Sequence edits in a minibinder against a Chryseobacterium response regulator

The starting design was an 85-residue minibinder directed at a response regulator receiver domain-containing protein from Chryseobacterium. All structures and binding effects described here were computed, and none was measured.

Target sequence: MKCIIVNDDSEMRKTIGKLIGHSRGMKLLSVFNSTSEAALFLRDNCVDLVFFDIQMYDVKNLEFIQNISERTFVIYIPEFSPFVNTTKKPQLEQLSESTIAKRFKKGVDEARIFLKLIKKEKPDILDDYFVI

Starting binder: MKLLKNKEKVYKAVAENEKNGIVVTIEAYLDPDDDDENIYLLVITVFKKDEKGKLTKINEQPILVLGDIDDEDIKEFAEFLVENN

Predicted structure:
């Protein structure tokens, strides 16, 4: 399963990268800190999974997400850094490394299910052509 | 959607931009057997409404969210999507 990280936080990129490195059957192809660079990479490379942690309430980032191939699974990871001075919504307490790893593992399991389903529904174009 | 097997819908939001006839729905699903309720599968569907009021689906995109969300979050995001399509 070939994946990329699109994230503007260096600590988050390092954490996700470590988890990918310890996961069997995963290959990290590249890491980007902007959607512009990631979009150029996705034009020329087949990617199975995108880990995304850049603000979704931005038109450029939204355009990136909406133009991702339907054969590519998207995992959005909300910012894990505690918000200082946020009182409206209590920031989640510091997530333990085990909680982050557990959620990551479940996200990868969902991605594997998605990719198996895509292979069944939309096989190679040539295979579709011969079904007639 | 086969991704939805064994999942329960816990939130739904609908937004419409009447100027361009775009309608967006967001449905949030979780696994009821999972101890960790901070993993949601969002299904984002974009429709075009014609003059007769008939909706045609133009896009459907699943996004897995590894973090807490609520019904207000998906409502705000649906409204953002219709304003920016």
């Amino acid at each position: 399963m070939k994946c990329i990280i699109v994230n503007d936080d260096s600590e988050m990129r390092k954490t996700i990268g470590k988890l990918i490195g310890h996961s069997r059957g995963m290959k990290l192809l590249s890491v980007f800190n902007s959607t512009s660079e990631a979009a150029l990479f996705l034009r020329d490379n087949c990617v199975d999974l995108v880990f995304f942690d850049i603000q979704m309430y931005d038109v450029k980032n939204l355009e990136f997400i909406q133009n991702i191939s339907e054969r590519t699974f998207v995992i959005y990871i909300p910012e894990f850094s505690p918000f200082v001075n946020t009182t409206k919504k209590p920031q989640l307490e510091q997530l333990s490394e085990s909680t982050i790893a557990k959620r990551f593992k479940k996200g990868v399991d969902e991605a594997r299910i998605f990719l198996k389903l895509i292979k069944k529904e939309k096989p190679d174009i040539l295979d579709d052509y011969f079904v007639i | 959607m086969k991704l939805l097997k064994n999942k329960e819908k816990v939130y739904k939001a609908v937004a419409e931009n009447e100027k361009n006839g775009i309608v967006v729905t967001i449905e949030a699903y979780l696994d009821p057997d999972d101890d960790d309720e901070n993993i949601y599968l969002l299904v984002i569907t974009v429709f075009k409404k014609d003059e007769k009021g008939k909706l045609t689906k133009i896009n459907e995109q699943p996004i897995l969210v590894l973090g807490d969300i609520d019904d207000e979050d998906i409502k705000e995001f649906a409204e953002f999507l219709v304003e920016n399509n």

The binder's fourth strand lay along a target strand, with binder Leu64 and Leu66 forming backbone hydrogen bonds to the target's Val74–Tyr76 segment. On one side, the binder's helix packed against target Met56, Tyr57, Asp58 and Leu62. On the other, its loops formed salt bridges with target Arg103, Lys106, Glu110 and Glu121.

Mutant 1. Q61E was predicted to weaken binding greatly. Binder Gln61, on the fourth strand, had packed against target Ile65 and hydrogen-bonded to its backbone, whereas the glutamate mutant could not be placed reliably. Glutamate lacks the amide hydrogen-bond donor and probably brought an unwelcome charge to a nonpolar surface. The starting design remained the running best.

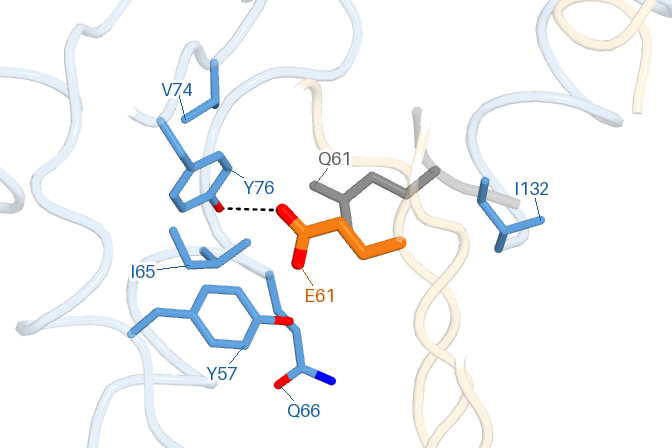
Q61E near target Ile65, Gln66 and Val74, with the old side chain gray, the new one orange and target residues blue. Dashes in these pictures mark polar contacts in a single prediction; the text goes by what most predictions agree on, which may be fewer bonds.

Mutant 2. For E76G, the computed result was an improvement, and this mutant became the running best. Glu76, in the binder's helix, had only grazed target Tyr57, and the glycine only grazed target Asn85. The binder shifted, bringing its Val24 onto target Leu62 and its Val46 and Asn59 to target Gln66, while its Lys7 lost the salt bridge to target Glu110. The benefit probably came from this repositioning.

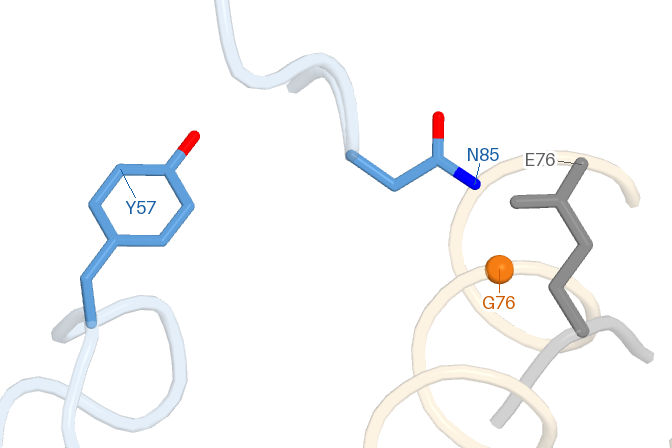
E76G with target Tyr57 and Asn85.

Mutant 3. The paired helix edits E72T and D73I were neutral for predicted binding and were not kept. Binder Glu72 had scarcely reached target Asn85, and threonine found no lasting partner. Binder position 73 exchanged packing on target Phe83 for packing on Pro82, apparently an even trade.

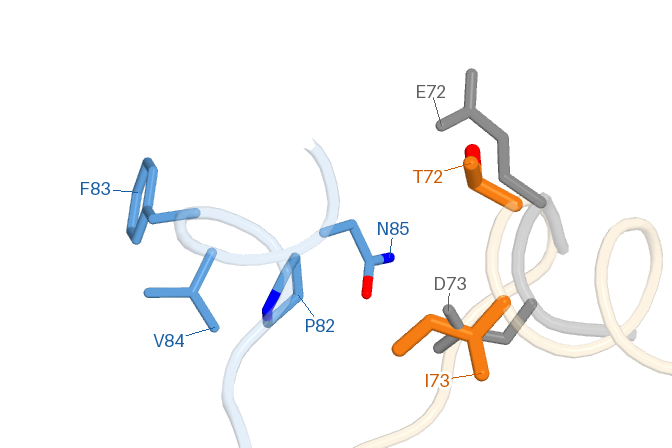
E72T and D73I beside target Pro82, Phe83, Val84 and Asn85.

Mutant 4. With L66N, modelled binding dropped sharply, and the edit was rejected. Binder Leu66 had paired with the backbone of target Tyr76 while packing among target Ile75, Ile77, Arg103 and Gly107. The mutant had no dependable pose, probably because a polar amide was poorly suited to this largely nonpolar site.

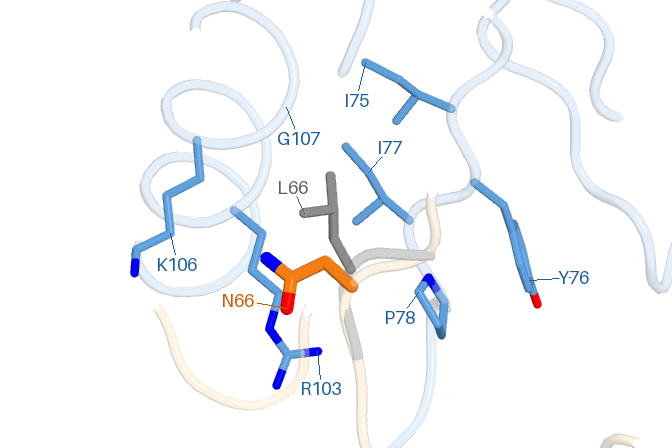
L66N laid onto the earlier pose, with target Ile75, Tyr76, Ile77 and Arg103.

Mutant 5. Introduced into the running best, V46A loosened predicted binding and was discarded. Val46, on the binder's third strand, had packed on target Gln66, but alanine made no steady contact. The binder moved, losing the hydrogen bond from its Asn59 to Gln66 and gaining salt bridges to target Arg103 and Glu110. The smaller side chain may have given this edge too little support.

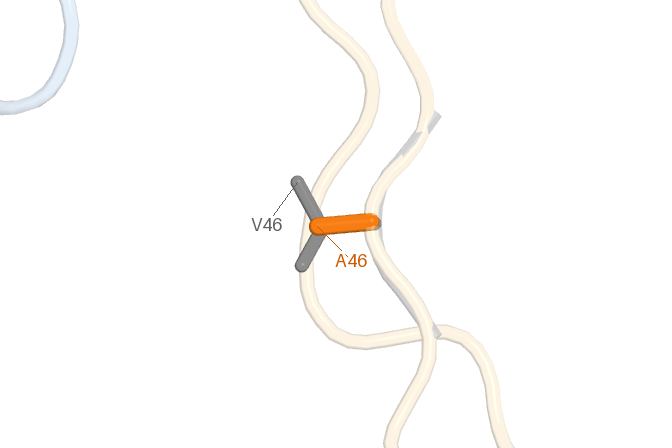
V46A, with the old binder laid onto the new pose and no target residue close enough to draw.

Mutant 6. Together, L42E and L81A were expected to weaken binding severely, so neither was kept. Leu42, on the binder's third strand, had brushed target Ile54, and Leu81, in its helix, had packed on target Asn61, Leu62 and Ile65. No reliable complex emerged. Either the new charge or the loss of hydrophobic bulk could have been responsible.

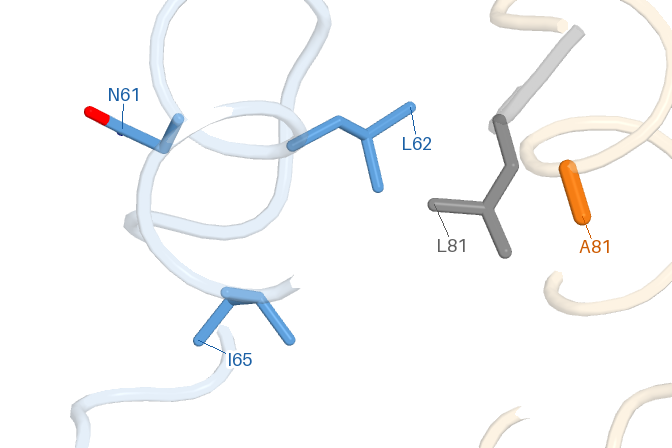
L81A with target Asn61, Leu62 and Ile65.

Mutant 7. L64Y was a predicted setback and was dropped. At this position in the binder's pairing strand, tyrosine kept the backbone bonds to target Val74 and Tyr76 and the packing on Phe73 and Glu110, but lost leucine's contact with Ile75. The ring was probably too bulky for the space between the target's strand and helix.

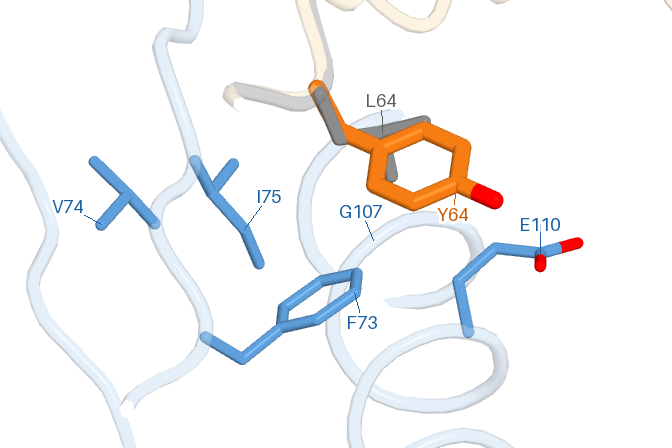
L64Y among target Phe73, Val74, Ile75, Gly107 and Glu110.

Mutant 8. The combination of L42F and L81D hurt computed binding and was rejected. Binder Phe42 packed on target Ile54, which leucine had only brushed, but binder Asp81 lost the leucine's contacts with target Asn61, Leu62 and Ile65. The pose shifted and the contacts with target Gln66 disappeared. As in mutant 6, removing Leu81 was a plausible cause, although neither mutant isolated it.

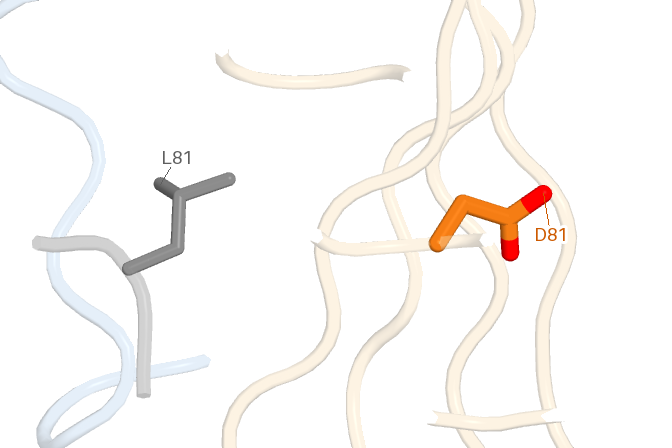
L81D, with the old binder laid onto the new pose and no target residue near enough to show.

Mutant 9. Given F80Y, predicted binding fell, and the running best stood. Phe80, in the binder's helix, had packed on target Tyr57 and Asn61. Tyrosine hydrogen-bonded to the backbone of target Tyr57 and Val59 and packed on Leu62, but the binder shifted, and its Lys2, Val24 and Val46 lost contacts. Satisfying the hydroxyl may have cost more elsewhere than it returned locally.

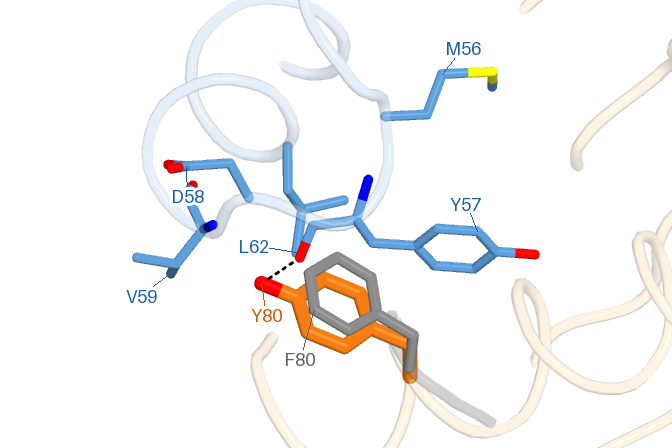
F80Y, with the old binder laid onto the new pose, near target Tyr57, Val59 and Leu62.

Mutant 10. V24A preserved modelled binding and was not adopted. Val24, on the binder's second strand, had packed on target Leu62, while alanine had no steady partner. The pose changed much as in mutant 5, trading packing on target Gln66 for salt bridges to Arg103 and Glu110. Loss of that packing was therefore unlikely to explain the V46A result by itself.

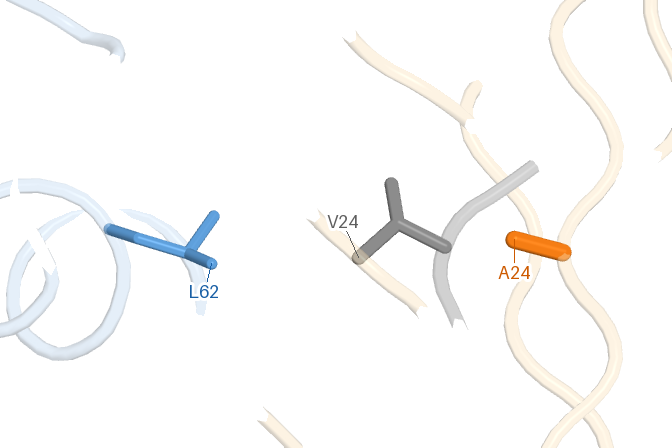
V24A with target Leu62.

Mutant 11. Q61E, now in the E76G background, was again predicted to weaken binding greatly and was discarded. Here binder Gln61 had packed on target Ile65 and Ile68 without the earlier hydrogen bond, yet glutamate still gave no credible pose. This pointed to charge beside nonpolar residues as the likelier problem.

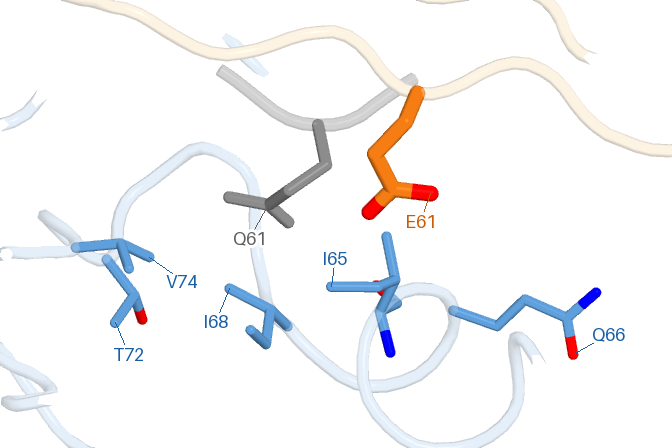
Q61E with target Ile65, Gln66, Ile68 and Val74.

Mutant 12. For D73A, the computed result was a setback, and the edit was dropped. Alanine in the binder's helix packed on target Phe83 just as aspartate had, but the binder shifted, losing packing on target Leu62 and Gln66. The local contacts did not explain why this fared worse than mutant 3, which also removed the aspartate.

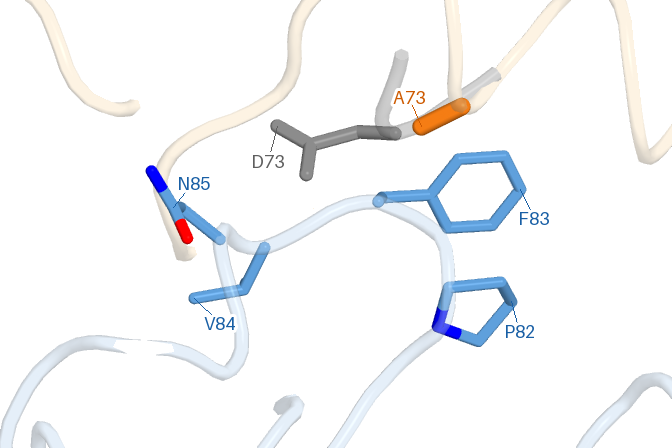
D73A beside target Pro82, Phe83, Val84 and Asn85.

Mutant 13. The K5L edit was neutral for predicted binding and was not retained. Neither lysine nor leucine at this binder loop position touched the target steadily, so the added hydrophobic surface apparently went unused.

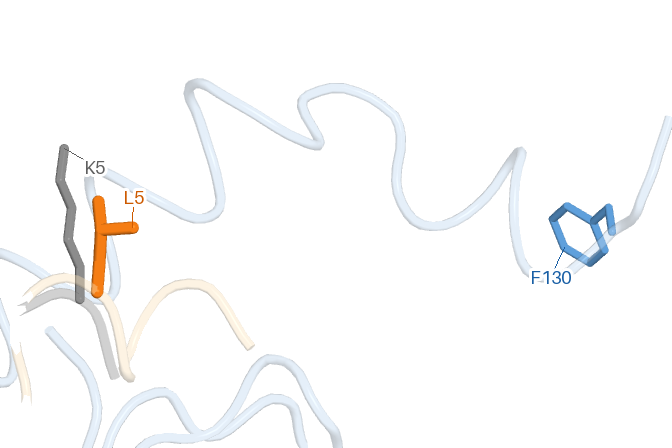
K5L with target Phe130.

Mutant 14. With L66R, modelled binding dropped steeply, and the edit was rejected. In place of binder Leu66 and its packing on target Ile75 and Ile77, arginine yielded no trustworthy pose. Like asparagine, it probably suited the nonpolar site badly, and it also brought positive charge near target Arg103 and Lys106.

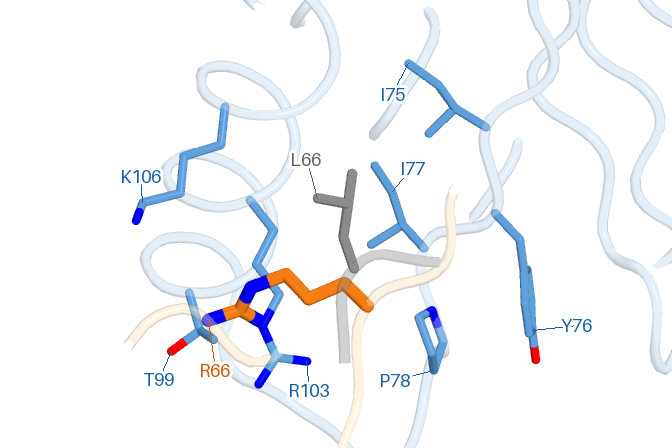
L66R laid onto the earlier pose, with target Ile75, Ile77, Arg103 and Lys106.

Mutant 15. Introduced together, L66V and F77L tightened predicted binding, giving a new running best. Binder Val66 kept the backbone pairing with target Tyr76 and packed on Arg103 and Lys106, giving up Ile75, Ile77 and Gly107. Leu77, in the binder's helix, packed on target Ile54 as phenylalanine had. Binder Asn38 gained a hydrogen bond to target Lys106, and binder Asp68 a salt bridge to Arg103. Smaller nonpolar side chains may have allowed a closer fit, but the two edits could not be credited separately.

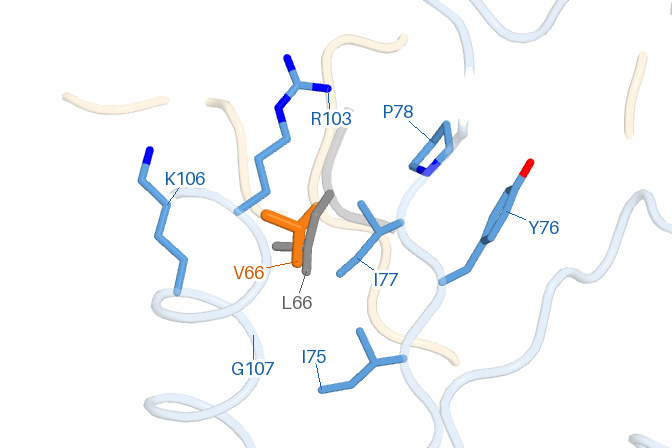
L66V with target Ile75, Tyr76, Ile77, Arg103 and Lys106.

Mutant 16. N38E was predicted to strengthen binding and was carried into the running best. Asn38, in a binder loop, had hydrogen-bonded to target Lys106, whereas glutamate formed salt bridges with both Arg103 and Lys106. Its charge and longer reach probably suited this basic face of the target's helix.

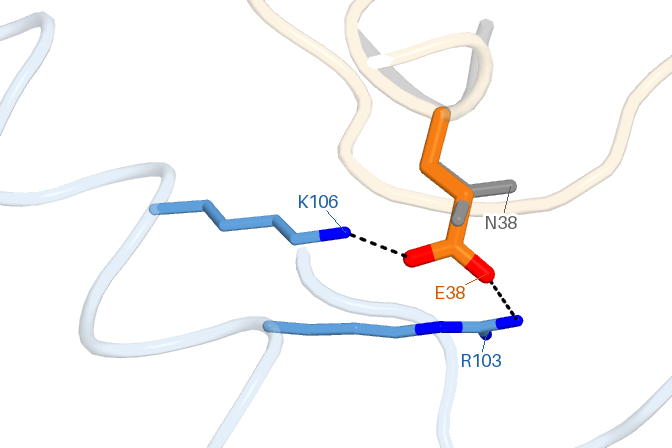
N38E with target Arg103 and Lys106.

Mutant 17. For L64A with E83R, the computed result was neutral, and neither edit was kept. Binder Ala64 retained the backbone pairing and the contact with target Phe73 but lost Ile75 and Glu110. Position 83, in the binder's helix, had no steady partner before or after. Binder Ile39 and Ile63 gained packing, perhaps compensating. Unless E83R masked a loss, position 64 tolerated a smaller side chain better than a larger one.

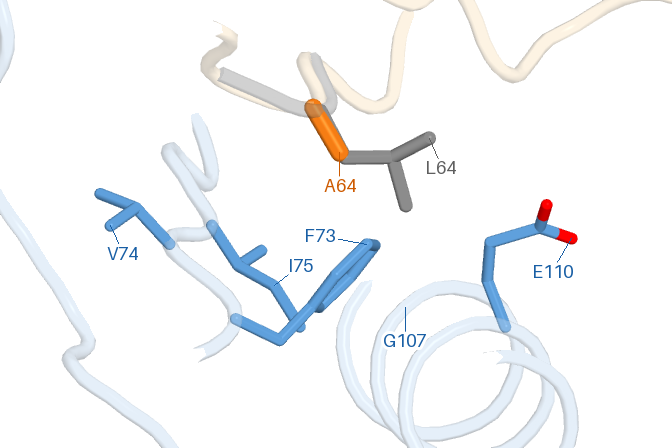
L64A among target Phe73, Val74, Ile75, Gly107 and Glu110.

The best design overall was mutant 16, carrying N38E, L66V, E76G and F77L. Its interface was modelled with confidence, and its predicted binding was far better than that of the starting design.

Final binder: MKLLKNKEKVYKAVAENEKNGIVVTIEAYLDPDDDDEEIYLLVITVFKKDEKGKLTKINEQPILVVGDIDDEDIKGLAEFLVENN

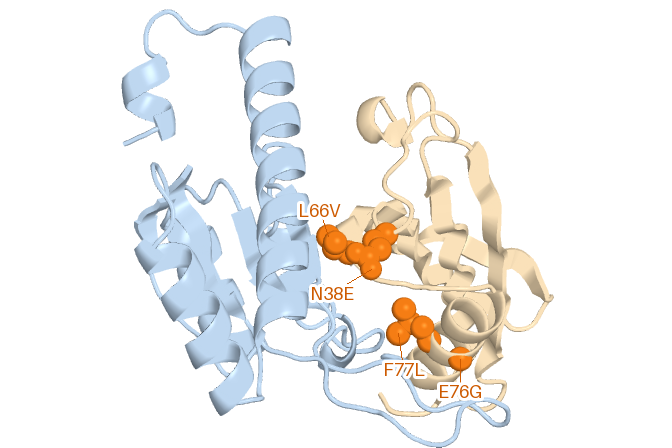
The final complex, with the target pale blue, the binder pale orange and side chains that differ from the start as orange spheres.

Overall, the predictions favored a binder that paired its strand with target Val74 and Tyr76 through positions 64 and 66, with modest nonpolar side chains there: leucine at 64 and, alongside Leu77, valine at 66. They favored an acidic residue at binder position 38, facing target Arg103 and Lys106, and neutral glutamine at 61, against target Ile65. Near target Ile54, Tyr57 and Val59, they supported keeping binder Val46, Phe80 and probably Leu81, with glycine at 76 in the helix. Binder Asp73, which finally formed a salt bridge with target Lys89, was also worth retaining. The edits to avoid, by these predictions, were a negative charge at binder position 61, polar or basic residues at 66, tyrosine at 64 or 80, and a lone alanine substitution at 46 or 73.